# Mutating a minibinder against a lipocalin-like domain-containing protein

The target was a lipocalin-like domain-containing protein from Alphaproteobacteria.

Target sequence: MKALRSGSFAFALGVLACAAGTPEASANPFGQFTGSWSGNGTITVQDGTRERIRCRGQYRSSEGGNALKLELRCASDSYKFELQSDIAYDGGNVSGSWNETTRNVFGSLSGRASANAIQATASSVGFTAQLSLTTKGNQQRVSIRSPGSEISEVAISLARSGR

Starting binder sequence: DDEEEEEQALYFYWSVHDYLDENVSDPALRLRLLALARRVWREYRGEGYRAAFRRFVRAARQQ

The two are predicted to dock like this:
Amino acid sequence: MKALRSGSFAFALGVLACAAGTPEASANPFGQFTGSWSGNGTITVQDGTRERIRCRGQYRSSEGGNALKLELRCASDSYKFELQSDIAYDGGNVSGSWNETTRNVFGSLSGRASANAIQATASSVGFTAQLSLTTKGNQQRVSIRSPGSEISEVAISLARSGR
Amino acid sequence: DDEEEEEQALYFYWSVHDYLDENVSDPALRLRLLALARRVWREYRGEGYRAAFRRFVRAARQQ
Repeated sequence: MKALRSGSFAFALGVLACAAGTPEASANPFGQFTGSWSGNGTITVQDGTRERIRCRGQYRSSEGGNALKLELRCASDSYKFELQSDIAYDGGNVSGSWNETTRNVFGSLSGRASANAIQATASSVGFTAQLSLTTKGNQQRVSIRSPGSEISEVAISLARSGR
Repeated sequence: DDEEEEEQALYFYWSVHDYLDENVSDPALRLRLLALARRVWREYRGEGYRAAFRRFVRAARQQ
């Protein structure tokens, strides 16, 4: 007797359980930040005075996308600053260093990041500031708040530049 | 365009601040020269930031 059909289908469908990729392993955590940025915003001085500020940023990733080097150069009519920072990503946490080169002050930062947001505390001796960077496509907002500092707030809108 | 104009203004004011940091210690003079820089930029931005900065330095030295 010919036994057709006895082994036709025990094998085929079982079990290609592909892992759907881990979000942290598959993501370039700083990918939405990299590139050249330019724009303007407002600084607020401790006495409440506001000035227009103009900025250019250069953001580069490294270490397989787990590190970000940012450089942000700004000037208003009365003030300038240049922020340099090296930021490392680990599982939603960020840590690193910052350096404001026009005043030669530096410190550490720590906080959290997602694909489109970095929120961190920057600190050094006698100084603390809250840093928020958010992206939406070709737009970025930067917020730096440091109550008690001469410049108490910086709010910048950036767009990707062609340079 | 607007992006190029903002970049020129950034370079102009950056250069002004570098000049003042190196050459001016008197806070009252610094404030006057910053006001001068705003007037120079308003009038000469069409010549580009380098030309406007040279005009600023020339005018600042007469203070």

All structures and binding outcomes described here came from a model, and none was measured.

## 1. Y11D

Bearing Y11D, the binder was predicted to bind the target much more strongly than the starting design did. Y11, on the binder's first helix, had only grazed the target's R56, whereas aspartate formed a salt bridge with it. Pairing a carboxylate with the positively charged arginine probably accounted for the gain. This candidate became the reference, the best design so far and the basis for further mutation.

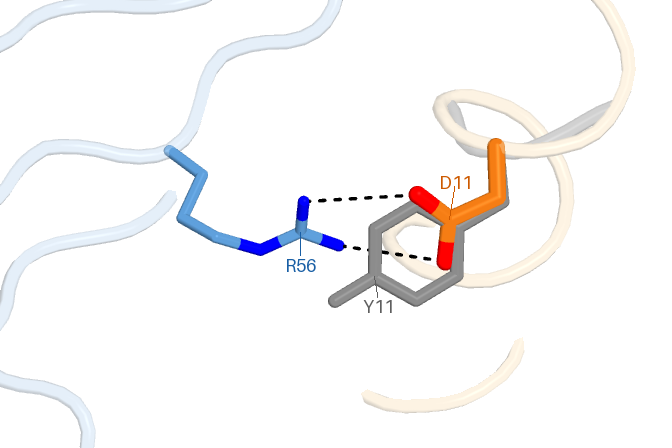
Y11D beside target R56, with the old side chain in gray, the new one in orange and the target in blue. These views use one predicted model apiece and draw its polar contacts as dashes; the discussion ignores those that don't recur across predictions.

## 2. E3Y

E3Y had essentially no effect on predicted binding. Near the start of the first helix, E3 had only brushed the target's S38 and S161 in the reference. Tyrosine packed against both serines and hydrogen-bonded to them, but these added contacts brought no clear benefit, for reasons the structure did not reveal. E3 was retained.

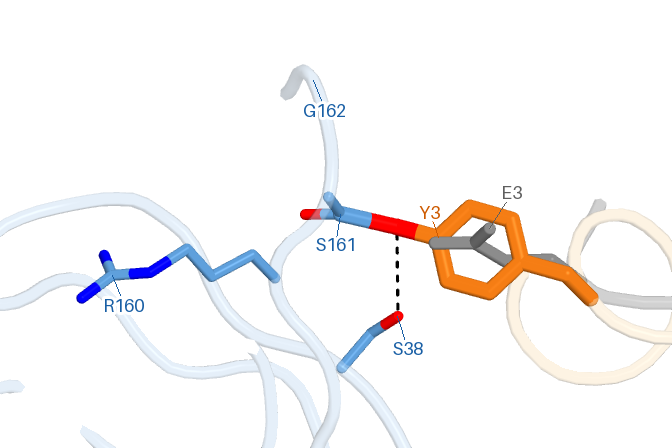
E3Y with target S38, R160, S161 and G162.

## 3. E3Q

Carrying E3Q, the binder was expected to attach more firmly. Glutamine replaced the glutamate's glancing contacts with a hydrogen bond to the target's S38. Its amide has about the same reach as the carboxylate but is neutral and can donate hydrogen bonds as well as accept them, which may have suited this polar site. Since tyrosine had also bonded to S38 without helping, size or geometry probably mattered too. Q3 joined D11 in the reference.

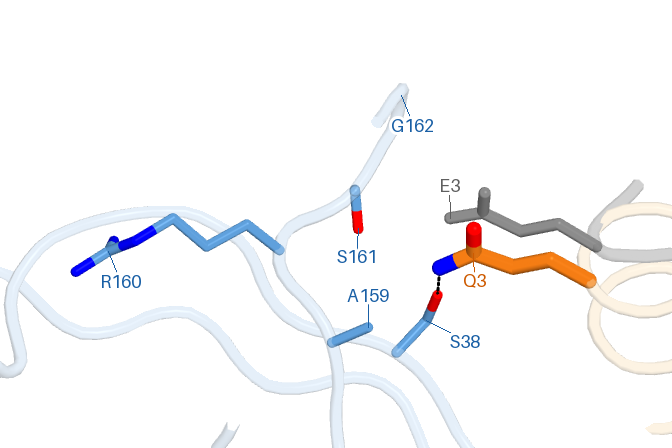
E3Q with target S38 and residues A159 through G162.

## 4. L10R

L10R seemed to hurt predicted binding badly. L10, in the first helix, had rested against the target's R54, C55, R56, C74 and A75. Arginine stayed against R54 through R56, but left C74 and A75 and brought its positive charge close to R56.

The binder's E7 and D11 both lost their salt bridges to R56, and Q3 lost its hydrogen bond to target S38. New packing of binder Y13 on target S76 and binder W14 on target A75 did not compensate. Charge repulsion and a poorer fit probably disrupted the surrounding interactions together, and L10 was kept.

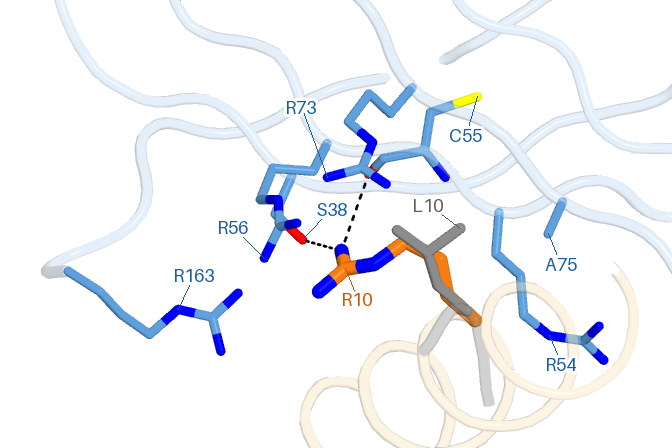
L10R among target R54, C55, R56, R73 and A75.

## 5. D11Y

Relative to the reference, D11Y made the design a far poorer binder in the prediction. Restoring tyrosine exchanged the salt bridge to the target's R56 for a marginal contact. The binder's H17 gained a hydrogen bond to the backbone of target D77, evidently too little to offset the loss. The reversal supported the value of an acid at position 11, and D11 stayed.

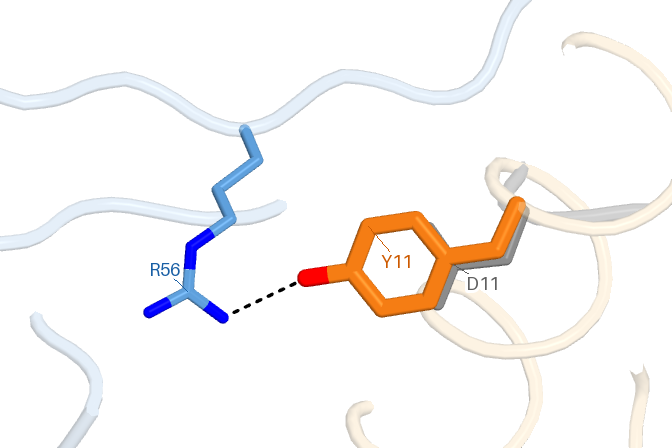
D11Y next to target R56.

## 6. L10F

What L10F did to computed binding was reduce it. Phenylalanine kept all of leucine's target partners and also reached R73. However, the binder's E7 lost its salt bridge to target R56, and its W14 no longer packed on target T102. The larger, rigid ring may have been accommodated at the expense of its neighbors along the helix. The reference was unchanged.

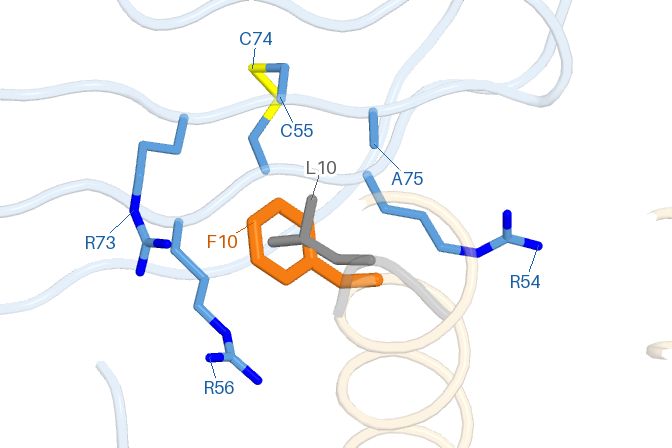
L10F with target residues R54 through R56 and R73 through A75.

## 7. L10I

With the L10I substitution, the binder was predicted to bind less strongly. Isoleucine still lay against the target's R54, C55 and R56 and picked up R73, but lost C74 and A75. The salt bridge from binder E7 to target R56 disappeared again. Target D77 gained a backbone hydrogen bond with binder H17 and a salt bridge with R38 of the binder's second helix, without rescuing the candidate.

Isoleucine matches leucine in size but branches closer to the backbone, so the site appeared to select for shape as well as hydrophobicity. Leucine remained.

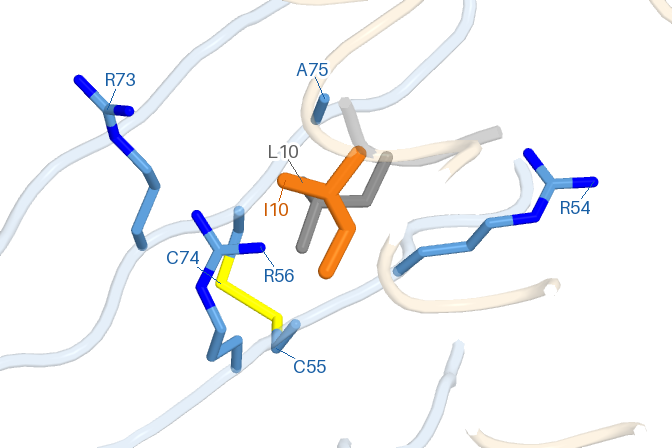
L10I against target R54, C55, R56, R73, C74 and A75.

## 8. E6D

E6D improved predicted binding. On the first helix, E6 had formed salt bridges with the target's R52 and R54. The shorter aspartate gave these up, kept the packing on R54, and both packed against and hydrogen-bonded to target N40. The binder's Q3 also gained a hydrogen bond to the backbone of target S38.

The shorter, less flexible side chain may have let this end of the helix settle better against the target's strands, outweighing the lost salt bridges. D6 was carried forward with Q3 and D11.

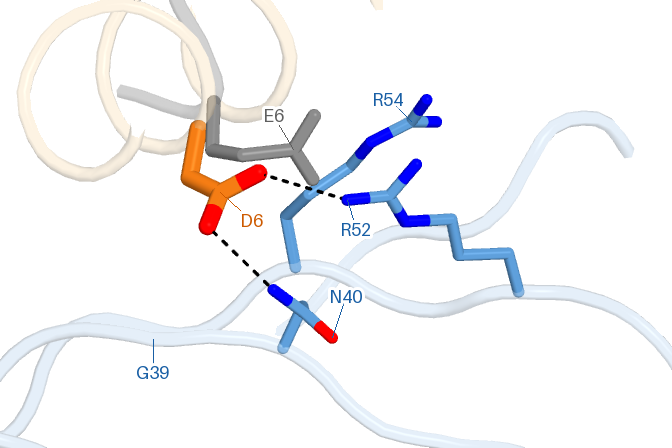
E6D near target G39, N40, R52 and R54.

## 9. Y13W

Carrying Y13W, the binder was expected to hold the target about as firmly as the reference. Tyrosine and tryptophan, at this first-helix position, both packed on D77 in a target loop. The larger ring found no new partner, and the binder's H17 lost its hydrogen bond to the backbone of target Y79 at no clear cost. Y13 was left in place.

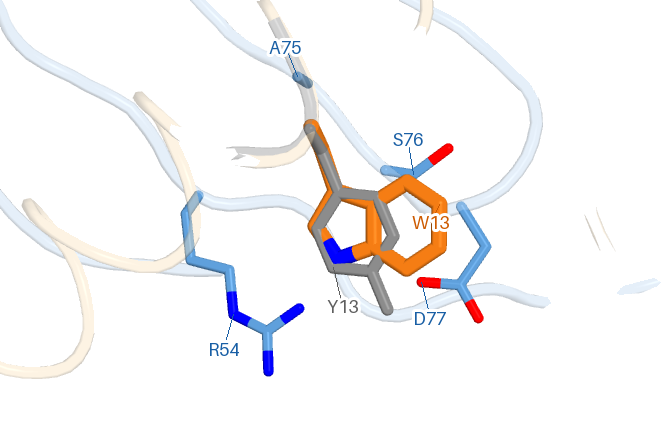
Y13W with target R54, A75, S76 and D77.

## 10. D11Y

D11Y, now tested with D6 present, seemed to hurt modelled binding. This time the tyrosine hydrogen-bonded to the target's R56, but the salt bridge was still lost. A neutral hydroxyl appeared to be an incomplete substitute for a carboxylate beside this arginine. The reference kept D11.

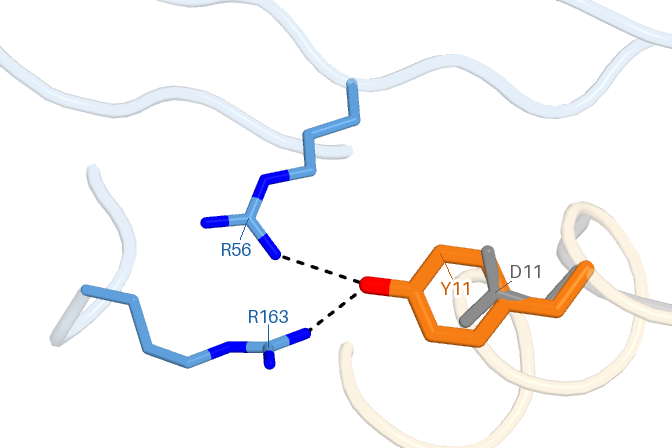
D11Y with target R56 and R163.

## 11. Y13F

Against the reference, Y13F gave a roughly equivalent binder in the prediction. Phenylalanine packed on the target's D77 just as tyrosine had, suggesting that the hydroxyl contributed little. All the aromatic residues tried here behaved much alike, and the tyrosine was retained.

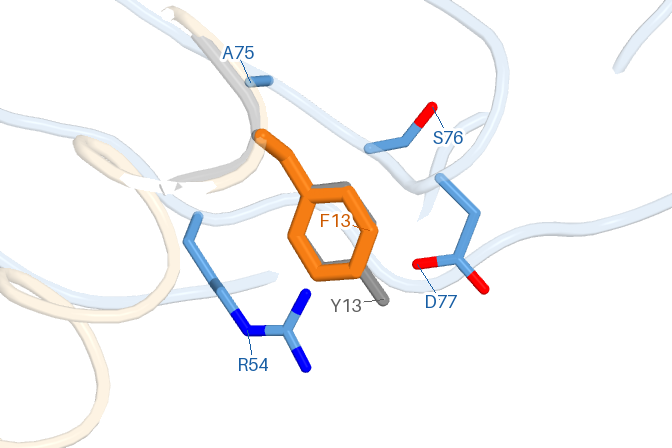
Y13F beside the target's A75, S76 and D77, with R54 also drawn.

## 12. D6Q

The computed effect of D6Q was to reduce binding. Glutamine preserved the hydrogen bond and packing with the target's N40 and added contact with G39, but no longer packed on R54. Bonding to N40 was therefore not enough to match aspartate. Since glutamate had also fared worse, a short side chain appeared preferable, and negative charge near R54 may have helped as well. D6 stayed.

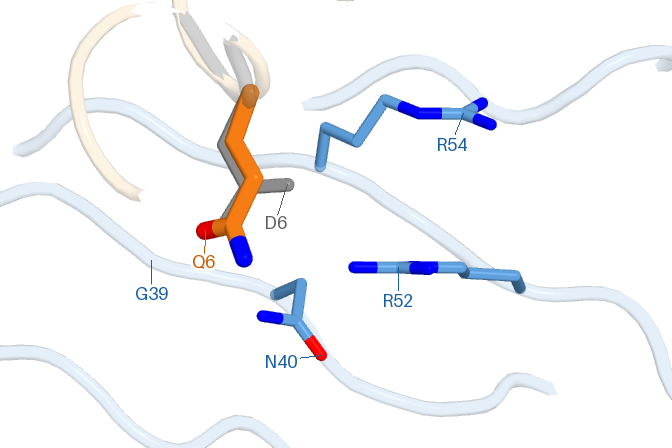
D6Q with target G39, N40, R52 and R54.

## 13. A9R

Bearing A9R, the binder was predicted to bind more weakly. The small first-helix alanine had packed on the target's R54. Arginine instead formed a salt bridge with target D77, and the binder shifted on the target. In the new position, binder E7 hydrogen-bonded to target N40 and paired with R54, while binder L10 also touched N40.

However, Q3 lost its hydrogen bonds to the side chain and backbone of target S38 and to the backbone of A159. The new interactions apparently did not repay the loss of this anchor, and A9 was kept.

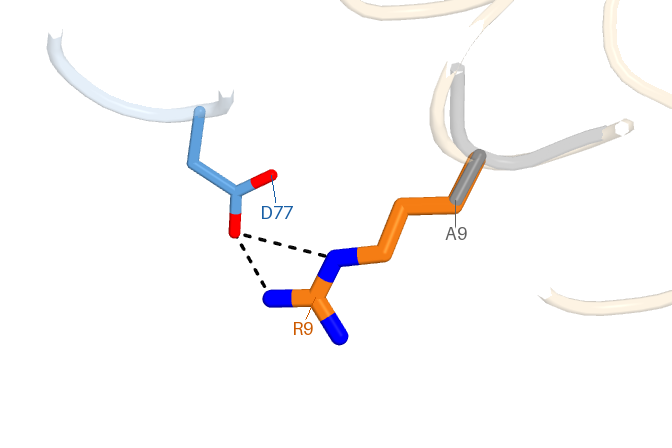
A9R and target D77, with the old binder laid onto the new pose.

## 14. Q3A

Q3A weakened predicted binding. In the current reference, Q3 hydrogen-bonded to the target's S38 side chain and to the backbone of S38, A159 and R160, and packed on S161. Alanine, short and nonpolar, made no lasting contact with the target. The binder's D6 gained a salt bridge with target R54 but lost its packing on N40. The glutamine's hydrogen bonds probably helped secure this end of the helix, so the result favored keeping Q3.

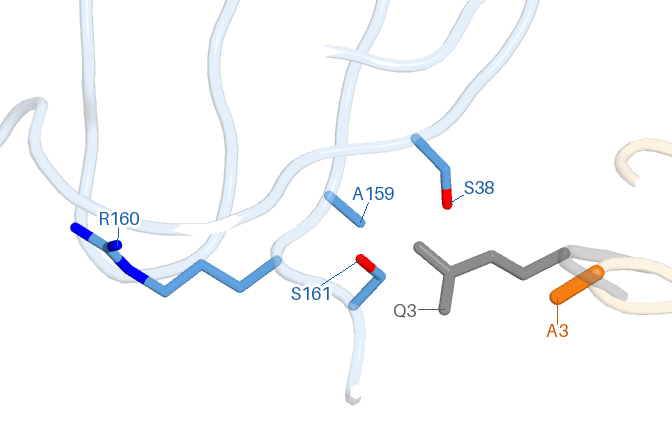
Q3A with target S38, A159, R160 and S161.

## 15. D11K

With D11K, the binder was expected to attach less firmly. The salt bridge to the target's R56 vanished, and lysine found no stable partner in its place. As with tyrosine, the simplest explanation was the missing carboxylate, although a positive side chain would also be a poor match for arginine. D11 remained in the reference.

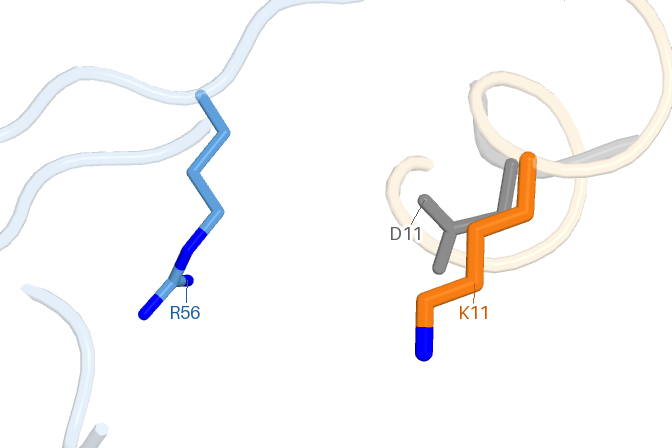
D11K beside target R56.

## 16. E7Y

E7Y appeared to be detrimental to modelled binding. E7, in the first helix, had hydrogen-bonded to and packed on the target's S38 while forming a salt bridge with R56. Tyrosine packed on both and hydrogen-bonded to target S161, but could not supply the charge pairing.

Its neighbors suffered too: Q3 lost its bond to the backbone of target S38, D6 its packing on N40, and L10 its contact with C74. Lost charge and added bulk may both have contributed. E7 was retained.

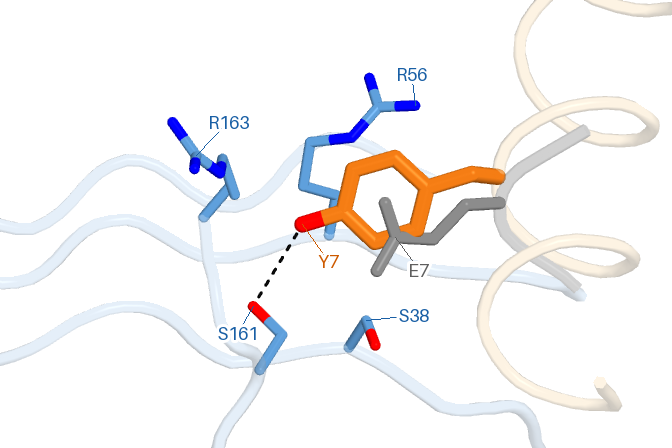
E7Y with target S38, R56, S161 and R163.

## The final design and what the target favored

The best design overall was E3Q/E6D/Y11D. It was predicted to bind far better than the starting design, and its interface was modelled with confidence.

Final binder sequence: DDQEEDEQALDFYWSVHDYLDENVSDPALRLRLLALARRVWREYRGEGYRAAFRRFVRAARQQ

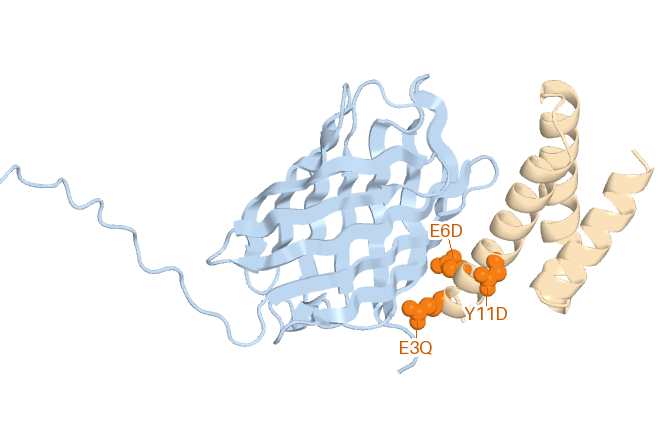
The whole final complex, with the target in pale blue, the binder in pale orange and the side chains changed by E3Q/E6D/Y11D as orange spheres.

The predictions favored a binder whose first helix presented acids and a well-fitted leucine to the target's arginine-rich strands. Target R56 was best met by the binder's E7 and D11, with the acid at position 11 providing the largest gain. Position 10 favored leucine against target R54 through R56 and R73 through A75. Every replacement there broke the E7 salt bridge and lowered predicted binding.

Near the start of the helix, the predictions favored glutamine at position 3 for hydrogen bonds to target S38 and the A159 and R160 backbone. They preferred a short acid at position 6, beside target N40 and R54, and alanine over arginine at position 9. Position 13 accepted any of the aromatic residues tried against target D77.

The rest of the interface was never mutated, so its preferences remained untested. Binder W14 packed on target R73, C74, K80 through E82 and T102, while H17 bonded to the backbone of target S76 and Y79. Binder D18 and D21 paired with target K80, and the second helix touched target D77 through R38.

The predictions argued against positive charge at binder positions 9 through 11, aromatic rings at positions 7, 10 and 11, and trimming position 3 to alanine. Added contacts, even salt bridges, were no guarantee of improvement, particularly when they came at the expense of those around target R56 and S38.